The starting design is an antibody Fv directed at a thiosulfate sulfurtransferase from an unclassified Oleiphilus. It sits across a patch of loops and helices, with the third heavy-chain loop, CDR-H3, supplying much of the contact.

Target sequence: MSYKCISVPQARSLMREKACSLVDIRDPASFASVNIEGSVHISNDNVQQYLSDMDKEKPLIVVCYHGNSSQGAAEFFASQGCREVYSLDGGFVEWQQGD

Starting design: VH: QVQLVQSGAEVKKPGASVKVSCKASGYTFTGYLINWMRQAPGQGLEWMGWIRPENGETTYADKFQGRVTFTLDTSISTAYMELSRLRSDDTAVYYCARTSPNIFEYEDAKWGQGTLVTVSS VL: DVVMTQSPLSLPVTLGQPASISCRSSQSLLSSNGMNMLHWYLQKPGQSPQLLIYLGSFWNWGVPDRFSGSGSGTDFTLKISRVEAEDVGVYYCMQSVQLPLTFGQGTKLEIK

The two are predicted to dock like this:
């Protein structure tokens, strides 16, 4: 399986249509300061537990700062059996601008 | 924008110590590790260790254990590397670089501009 | 320590031609999560190193698609499909699977 890149408008549209899982791979302090509502912070420490608990059939959107590192993470999640995985283009920075 | 700005070049005699600074800006200083590397003239890169600004924890490569000390001043977002008992083969460009503790994050992987330390008699 | 061995160490290339750099590790670079903890850096003349490829095959911000990384475990390759003048410098592979972090010896790419 492989991941796809998704724009902020496309991600907002997808989230309106379906229940989606959201993960954020930014540094812990940035995540704690501000994040996308409903997102889960993911790191080495919790990724295996998250994989065991998550619904792999739900769309998964992976968020970093600018949309680059989320591509590597999205490929990882796809390799772990997640059926529909997206990397958010522009990352959290672009998401935050879109209000 | 992430920036790491290092202190200027140093010339030292054998047996002395050198302290290089690395001032960070454009990101949450405590969220990332600060690595120290060096590169001798005409040689490759060598990792010296890292410091975690969140709590001050250090890891030193065995080769440098006992000679290198990493410190911080979090009030000015600055990391320091001090290398003691200098030898001529410590002549190198010294780099700081930030890395994420999260193995998924590689955005804005930034290195300082380097600090030449010359050790000569 | 994980030993990283690059080949070739010197790579003269005609402008517009492909280039390939090999990196081999003394042990597997697969993390417990199954990720290849192998990264490629370019150090252009007079500059600090800059990240090109992370986790074996992913592009860093702004890296042209003529660069590609491949491989798994202990054998990795960086390819440049058409070498441009701006590609001149020293290429390093680096592993982050365990401490100490270790680099290959470097591959000096130059236009002949």
């Amino acid at each position: 399986m492989s991941y796809k890149c998704i724009s902020v408008p496309q991600a907002r549209s997808l989230m309106r249509e379906k229940a989606c899982s959201l993960v954020d791979i930014r540094d812990p302090a940035s995540f704690a300061s501000v994040n996308i509502e409903g997102s889960v912070h993911i790191s080495n420490d919790n990724v295996q537990q998250y994989l065991s608990d998550m619904d792999k059939e739900k769309p998964l959107i992976v968020v970093c700062y600018h949309g680059n590192s989320s591509q590597g993470a999205a490929e990882f999640f796809a390799s772990q059996g997640c059926r529909e995985v997206y990397s958010l283009d522009g990352g959290f920075v672009e998401w935050q601008q879109g209000d | 924008q992430v920036q790491l700005v290092q202190s200027g070049a140093e010339v030292k005699k054998p047996g002395a110590s050198v302290k290089v600074s690395c001032k960070a800006s454009g990101y949450t200083f405590t969220g990332y590790l600060i690595n120290w590397m060096r590169q001798a003239p005409g040689q490759g890169l060598e990792w010296m260790g890292w410091i975690r600004p969140e709590n001050g924890e250090t890891t030193y490569a065995d080769k440098f254990q006992g000679r290198v000390t990493f410190t911080l001043d979090t009030s000015i977002s600055t990391a320091y590397m001090e290398l003691s008992r200098l030898r001529s083969d410590d002549t190198a460009v010294y780099y700081c670089a930030r890395t994420s503790p999260n193995i998924f994050e590689y955005e804005d992987a930034k290195w300082g501009q380097g600090t030449l330390v010359t050790v000569s008699s | 320590d994980v030993v990283m061995t690059q080949s070739p160490l010197s790579l003269p290339v005609t402008l517009g031609q492909p280039a390939s750099i090999s990196c081999r590790s003394s042990q597997s670079l697969l993390s417990s999560n199954g990720m290849n903890m192998l990264h490629w850096y370019l150090q252009k003349p007079g500059q600090s190193p800059q990240l090109l490829i992370y986790l074996g095959s992913f592009w860093n911000w702004g890296v042209p698609d003529r660069f590609s990384g491949s491989g798994s475990g202990t054998d990795f390759t960086l390819k440049i499909s058409r070498v441009e003048a701006e590609d001149v410098g020293v290429y390093y592979c680096m592993q982050s699977v365990q401490l100490p972090l270790t680099f290959g010896q470097g591959t000096k790419l130059e236009i002949k």

Residues are numbered sequentially along each chain, not by an antibody numbering scheme. All structures and changes in binding described here are computed, and none has been checked by experiment.

In CDR-H3, heavy Glu107 hydrogen-bonds to the target backbone from Tyr65 through Ser69, while heavy Phe104 lies against target Ile25, Val47, Ala73 and Phe76. Heavy Asn102 bonds to the backbone of target Ile25 and Ile42, and the backbones of heavy Ile103 and Tyr106 bond to target Asn44 and Ser69, respectively. In CDR-H1, heavy Tyr32 rests on target Asp27.

The light chain meets the helices. Light Asn33 and Met35 touch target Phe76, light Phe58 covers target Gln71, Gly72 and Glu75, and light Tyr54 bonds to the backbone of target Asn68. Each trial is compared with the current lead, the best design so far, beginning with this one.

## Trial 1: heavy Y32F

Heavy Y32F is predicted to leave binding about the same. Without its hydroxyl, this CDR-H1 ring still rests on target Asp27 and now also touches target Tyr65, as does heavy Glu105. The added contacts bring no clear advantage, so the current lead keeps its tyrosine.

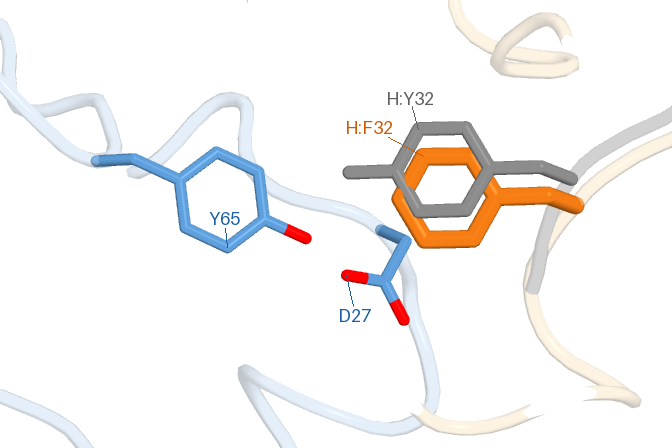
Heavy Y32F beside target Asp27 and Tyr65, with the old side chain gray, the new one orange and target residues blue. Dashes in these pictures mark polar contacts in a single prediction; the description keeps to bonds found in a majority of the models.

## Trial 2: heavy D108S

With heavy D108S, the design is expected to be a much weaker binder. The CDR-H3 aspartate only grazes target His66, yet the serine variant cannot be placed reliably on the target. So faint a contact does not explain the loss, though the aspartate may help shape the loop in this design. The mutation is dropped.

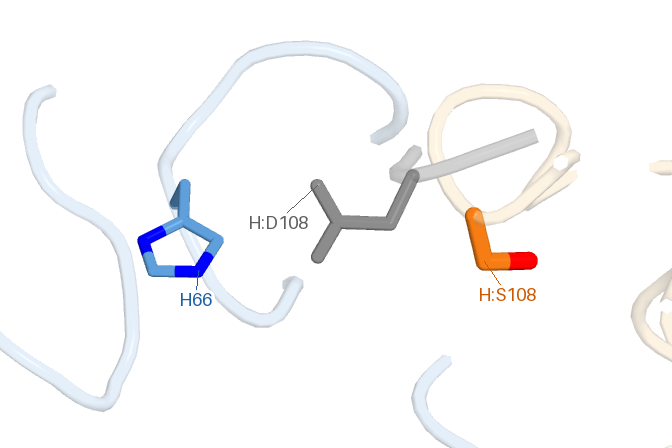
Heavy D108S laid onto the earlier design's pose, near target His66.

## Trial 3: heavy Y106F

Heavy Y106F comes out behind in the prediction and is set aside. This CDR-H3 tyrosine bonds to target Ser69 through its backbone, which phenylalanine could also do, but the variant's position on the target is uncertain. The hydroxyl may have a structural role that the target contacts do not reveal.

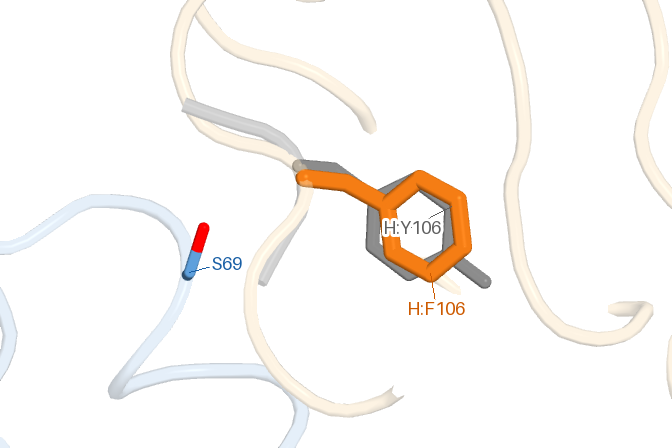
Heavy Y106F with target Ser69.

## Trial 4: heavy D108G

Heavy D108G is computed to be strongly unfavorable. An aspartate that merely brushes target His66 is removed, and no dependable pose remains. Glycine allows many backbone conformations, but serine also fares badly in this design, so the missing aspartate is the likelier common cause. The current lead stands.

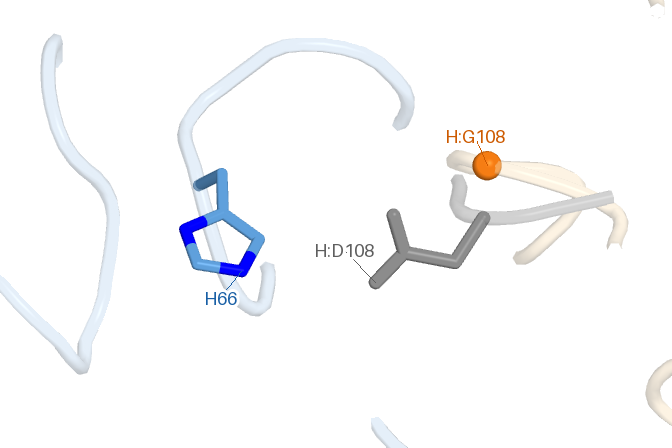
Heavy D108G near target His66.

## Trial 5: light M35V

Light M35V is predicted to impair binding severely and is not kept. The CDR-L1 methionine lies against target Phe76, whereas the valine variant has no well-defined placement. Valine is also hydrophobic, but it is shorter and branches next to the backbone, so it may be unable to reach the ring.

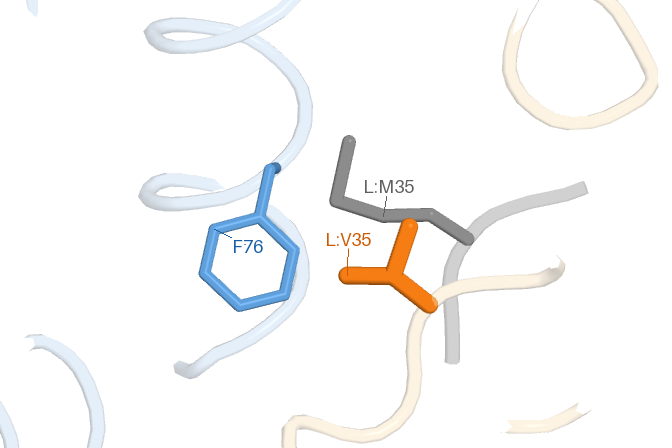
Light M35V beside target Phe76.

## Trial 6: heavy E107R

The prediction puts heavy E107R far behind the current lead. The CDR-H3 glutamate nestles against target Cys64, His66, Asn68 and Ser69 and bonds along the backbone of that segment. With arginine, the complex cannot be modelled with confidence. A run of backbone amides is a classic site for an anion, so a longer, positive side chain probably mismatches in both size and charge. Glutamate stays.

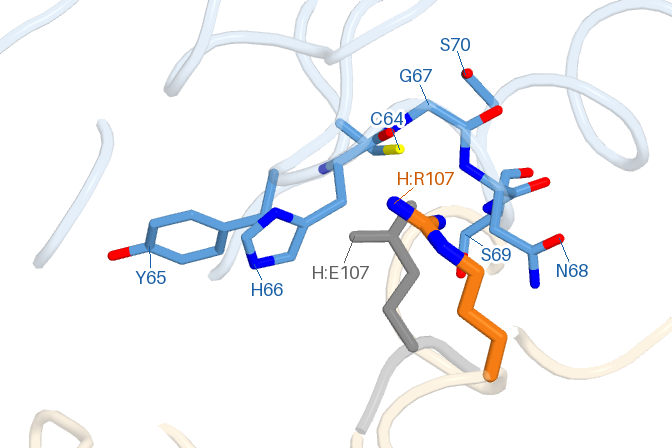
Heavy E107R laid onto the earlier design's pose, with target Cys64 through Ser70.

## Trial 7: heavy G31S

Heavy G31S is expected to give a much stronger binder. Glycine in this CDR-H1 position scarcely reaches target Asp27, while serine presses against it and forms a hydrogen bond. A small hydroxyl donor suits a nearby carboxylate, and serine may also steady the loop. This variant becomes the current lead.

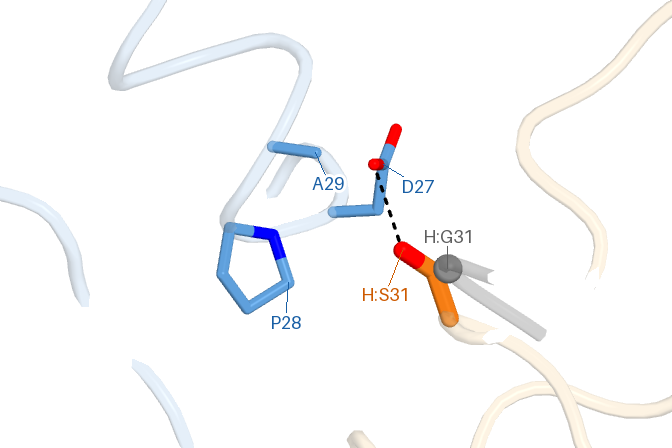
Heavy G31S with target Asp27, Pro28 and Ala29.

## Trial 8: light N33L

Light N33L is predicted to improve binding greatly. The CDR-L1 asparagine hydrogen-bonds to target Gln48 and touches Phe76. Leucine gives up that bond and fits against target Val47, Gln48 and Phe76, while a backbone bond from heavy Pro101 to target Asn44 also disappears. Covering the nonpolar valine and phenylalanine appears to be worth more than the lost hydrogen bonds. The current lead now carries heavy G31S and light N33L.

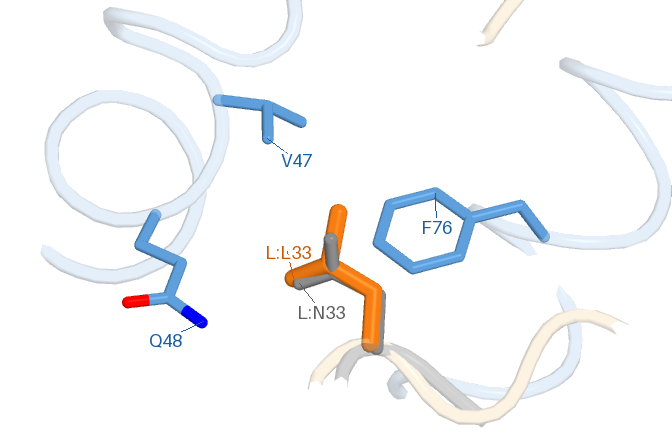
Light N33L with target Val47, Gln48 and Phe76.

## Trial 9: heavy Y106L and light Y54T

Together, heavy Y106L and light Y54T are computed to be highly unfavorable. In the current lead, the framework residue light Tyr54 bonds to the backbone of target Asn68, Ser69 and Gly72, and the backbone of heavy Tyr106 bonds to target Ser69. Neither replacement holds a lasting contact.

Heavy Glu107 also loses its bond to target Gly67, and both it and light Trp61 lose their packing against target His66. The smaller side chains may leave this region poorly supported, but their effects cannot be separated. Neither is kept.

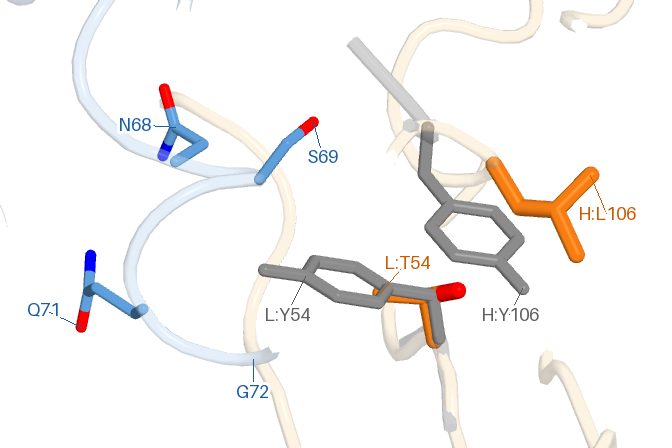
Light Y54T and heavy Y106L with target Asn68, Ser69, Gln71 and Gly72.

## Trial 10: heavy D108S

Made on the current lead, heavy D108S comes out about level in the prediction. The residue trades a marginal contact with target His66 for one with Tyr65. Heavy Tyr32 gains hydrogen bonds to target Asp27 and Tyr65, and heavy Glu105 gains contact with that tyrosine. In exchange, heavy Phe104 leaves target Ile42, light Leu33 leaves target Val47, and light Trp61 leaves target Asn68.

These shifts may roughly cancel, and the current lead is unchanged. The contrast with trial 2 shows that a mutation's predicted effect can depend on the rest of the design.

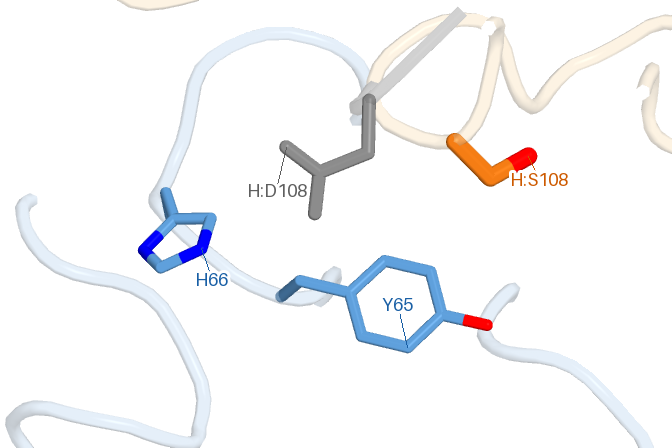
Heavy D108S with target Tyr65 and His66.

## Trial 11: heavy N102Y and heavy D108A

A far weaker binder is expected from heavy N102Y with heavy D108A. Heavy Asn102 bonds to the backbone of target Ile25 and Ile42 and lies against Ser43, while heavy Asp108 skims target His66. The double variant finds no convincing pose and is discarded. A bulky tyrosine probably cannot reproduce the compact amide's bonds, although the alanine may contribute too.

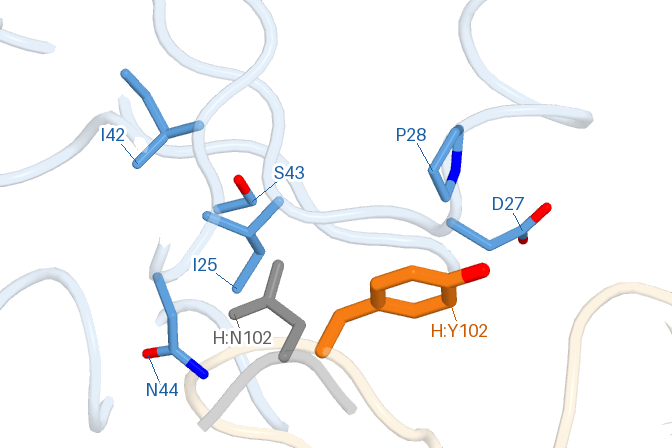
Heavy N102Y among target residues including Ile25, Ile42, Ser43 and Asn44.

## Trial 12: heavy E105R and heavy Y106F

Combining heavy E105R and heavy Y106F is predicted to impair binding sharply. In CDR-H3, heavy Glu105 touches target Arg26, and arginine spreads across target Ile25, Arg26 and Asp27, bonding to the Ile25 backbone. The new phenylalanine, however, lacks the tyrosine's backbone bond to target Ser69. Heavy Glu107 gains a bond to target Ser69 but loses its contact with Cys64 and its bond to the Tyr65 backbone.

The arginine's new contacts may come at the price of a shifted loop. Heavy Y106F was computed to be unfavorable alone in the starting design, so it may share the blame. Both are dropped.

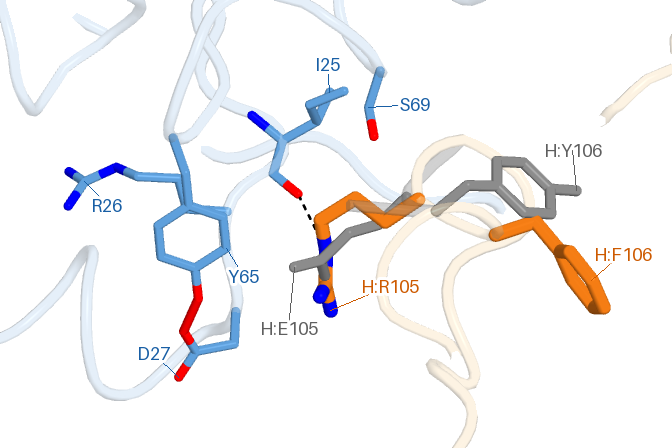
Heavy E105R and Y106F with target Ile25, Arg26, Asp27, Tyr65 and Ser69.

## Trial 13: heavy E105H

Heavy E105H is computed to be unfavorable. Histidine leans on target Tyr65 instead of Arg26, and heavy Phe104 loses touch with target Ile42. One plausible cost is the loss of a negative charge near the target arginine, which would also fit trial 12. The current lead retains glutamate.

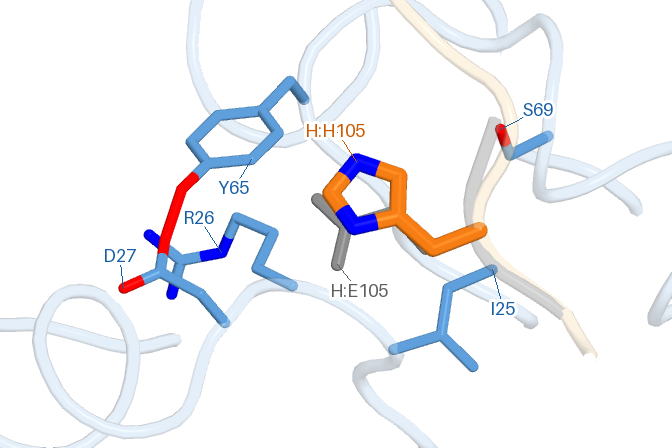
Heavy E105H among target residues including Arg26 and Tyr65.

## Trial 14: heavy D108S and light S31N

Heavy D108S paired with light S31N comes out ahead in the prediction. As in trial 10, heavy Ser108 grazes target Tyr65 instead of His66, heavy Tyr32 gains bonds to target Asp27 and Tyr65, and heavy Glu105 meets that tyrosine. Heavy Phe104 again leaves target Ile42 and light Leu33 leaves target Val47, but light Trp61 now stays on target Asn68.

Since heavy D108S alone makes little difference on this lead, light S31N seems to matter, by itself or in combination. Neither serine nor asparagine at this CDR-L1 position holds a consistent target contact, so its effect is presumably indirect. Both mutations join the current lead.

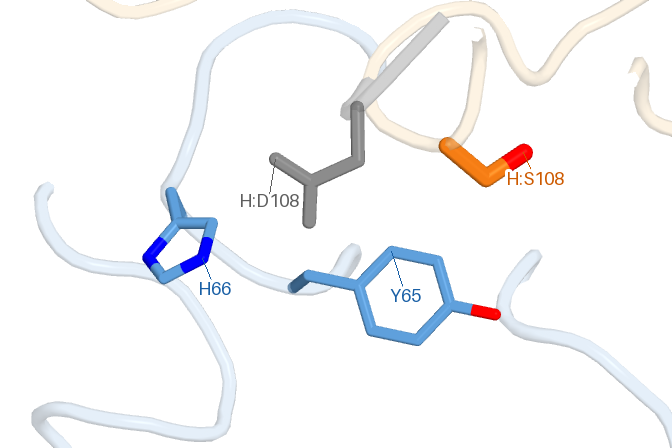
Heavy D108S beside target Tyr65 and His66.

## Trial 15: light L33N and light L99D

Light L33N with light L99D is expected to make a much weaker binder, and neither is kept. Light Leu33 covers target Gln48 and Phe76, light Leu99 in CDR-L3 has no persistent target contact, and the variant has no reliable pose. Undoing trial 8 probably costs nonpolar packing. A new charge in CDR-L3 could also disturb the antibody itself, but that mutation is not tested alone.

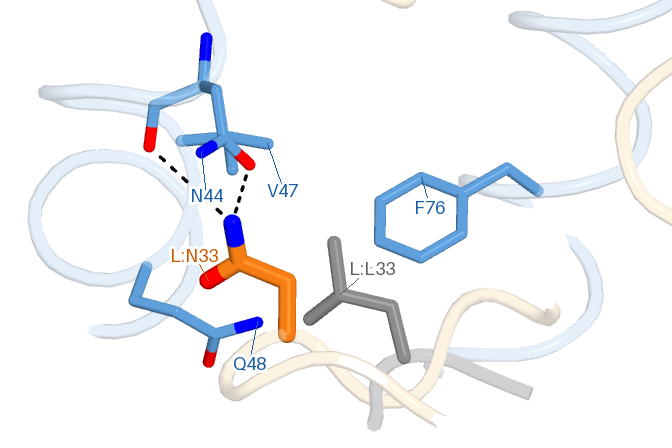
Light L33N with target Asn44, Val47, Gln48 and Phe76.

## Trial 16: heavy S31K and light W59S

Heavy S31K and light W59S together fall far behind in the prediction. Lysine loses the hydrogen bond and packing that heavy Ser31 makes with target Asp27, despite its complementary charge, perhaps because it is too long. In CDR-L2, light Ser59 preserves the tryptophan's backbone bond to target Asn68, while elsewhere heavy Glu107 loses contact with target Cys64. Removing the large ring may carry its own cost, so neither mutation can be singled out. The current lead stands.

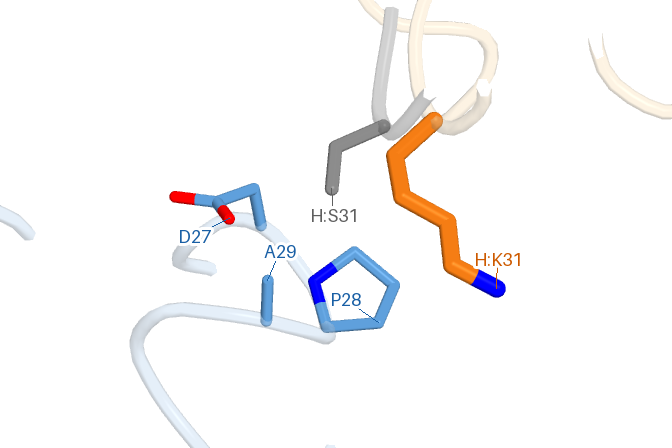
Heavy S31K with target Asp27, Pro28 and Ala29.

## The best design and what the target favors

The best design comes from trial 14 and carries heavy G31S, heavy D108S, light S31N and light N33L. Its interface is modelled with confidence, and it is expected to be a much stronger binder than the starting design.

Final design: VH: QVQLVQSGAEVKKPGASVKVSCKASGYTFTSYLINWMRQAPGQGLEWMGWIRPENGETTYADKFQGRVTFTLDTSISTAYMELSRLRSDDTAVYYCARTSPNIFEYESAKWGQGTLVTVSS VL: DVVMTQSPLSLPVTLGQPASISCRSSQSLLNSLGMNMLHWYLQKPGQSPQLLIYLGSFWNWGVPDRFSGSGSGTDFTLKISRVEAEDVGVYYCMQSVQLPLTFGQGTKLEIK

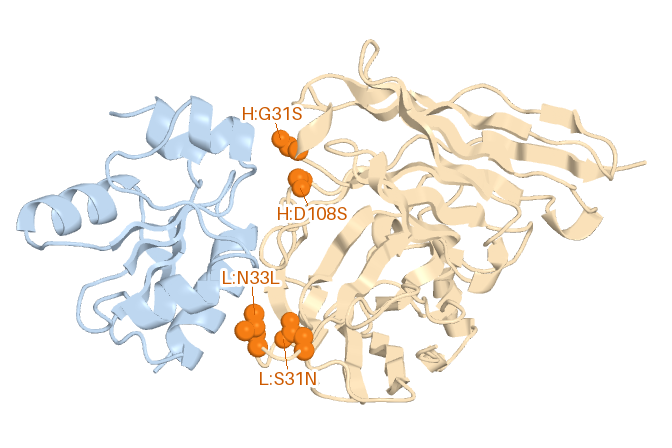
The whole final complex, with the target pale blue, the binder pale orange and side chains that differ from the start as orange spheres.

The predictions favor a CDR-H3 that engages the target's backbone: a carboxylate at heavy 107 for target Tyr65 through Ser69, and probably a compact amide at heavy 102 for target Ile25 and Ile42. Heavy Phe104 and light Phe58 supply aromatic packing, though neither is varied here. Around this core, the largest predicted gains come from a small hydroxyl donor at heavy 31, facing target Asp27, and a leucine at light 33, against target Phe76. Methionine at light 35, glutamate at heavy 105 and tyrosine at heavy 106 are favored over the replacements tried, as is tyrosine at light 54 on the evidence of a paired change. Serine at heavy 108 comes out ahead only alongside asparagine at light 31.

The predictions argue against reversing the charge at heavy 107, shortening light 35 to valine, or removing the aspartate at heavy 108 before the rest of the interface is reinforced. Less directly, they also disfavor long or bulky side chains at heavy 31 and 102, where short polar ones already reach their partners.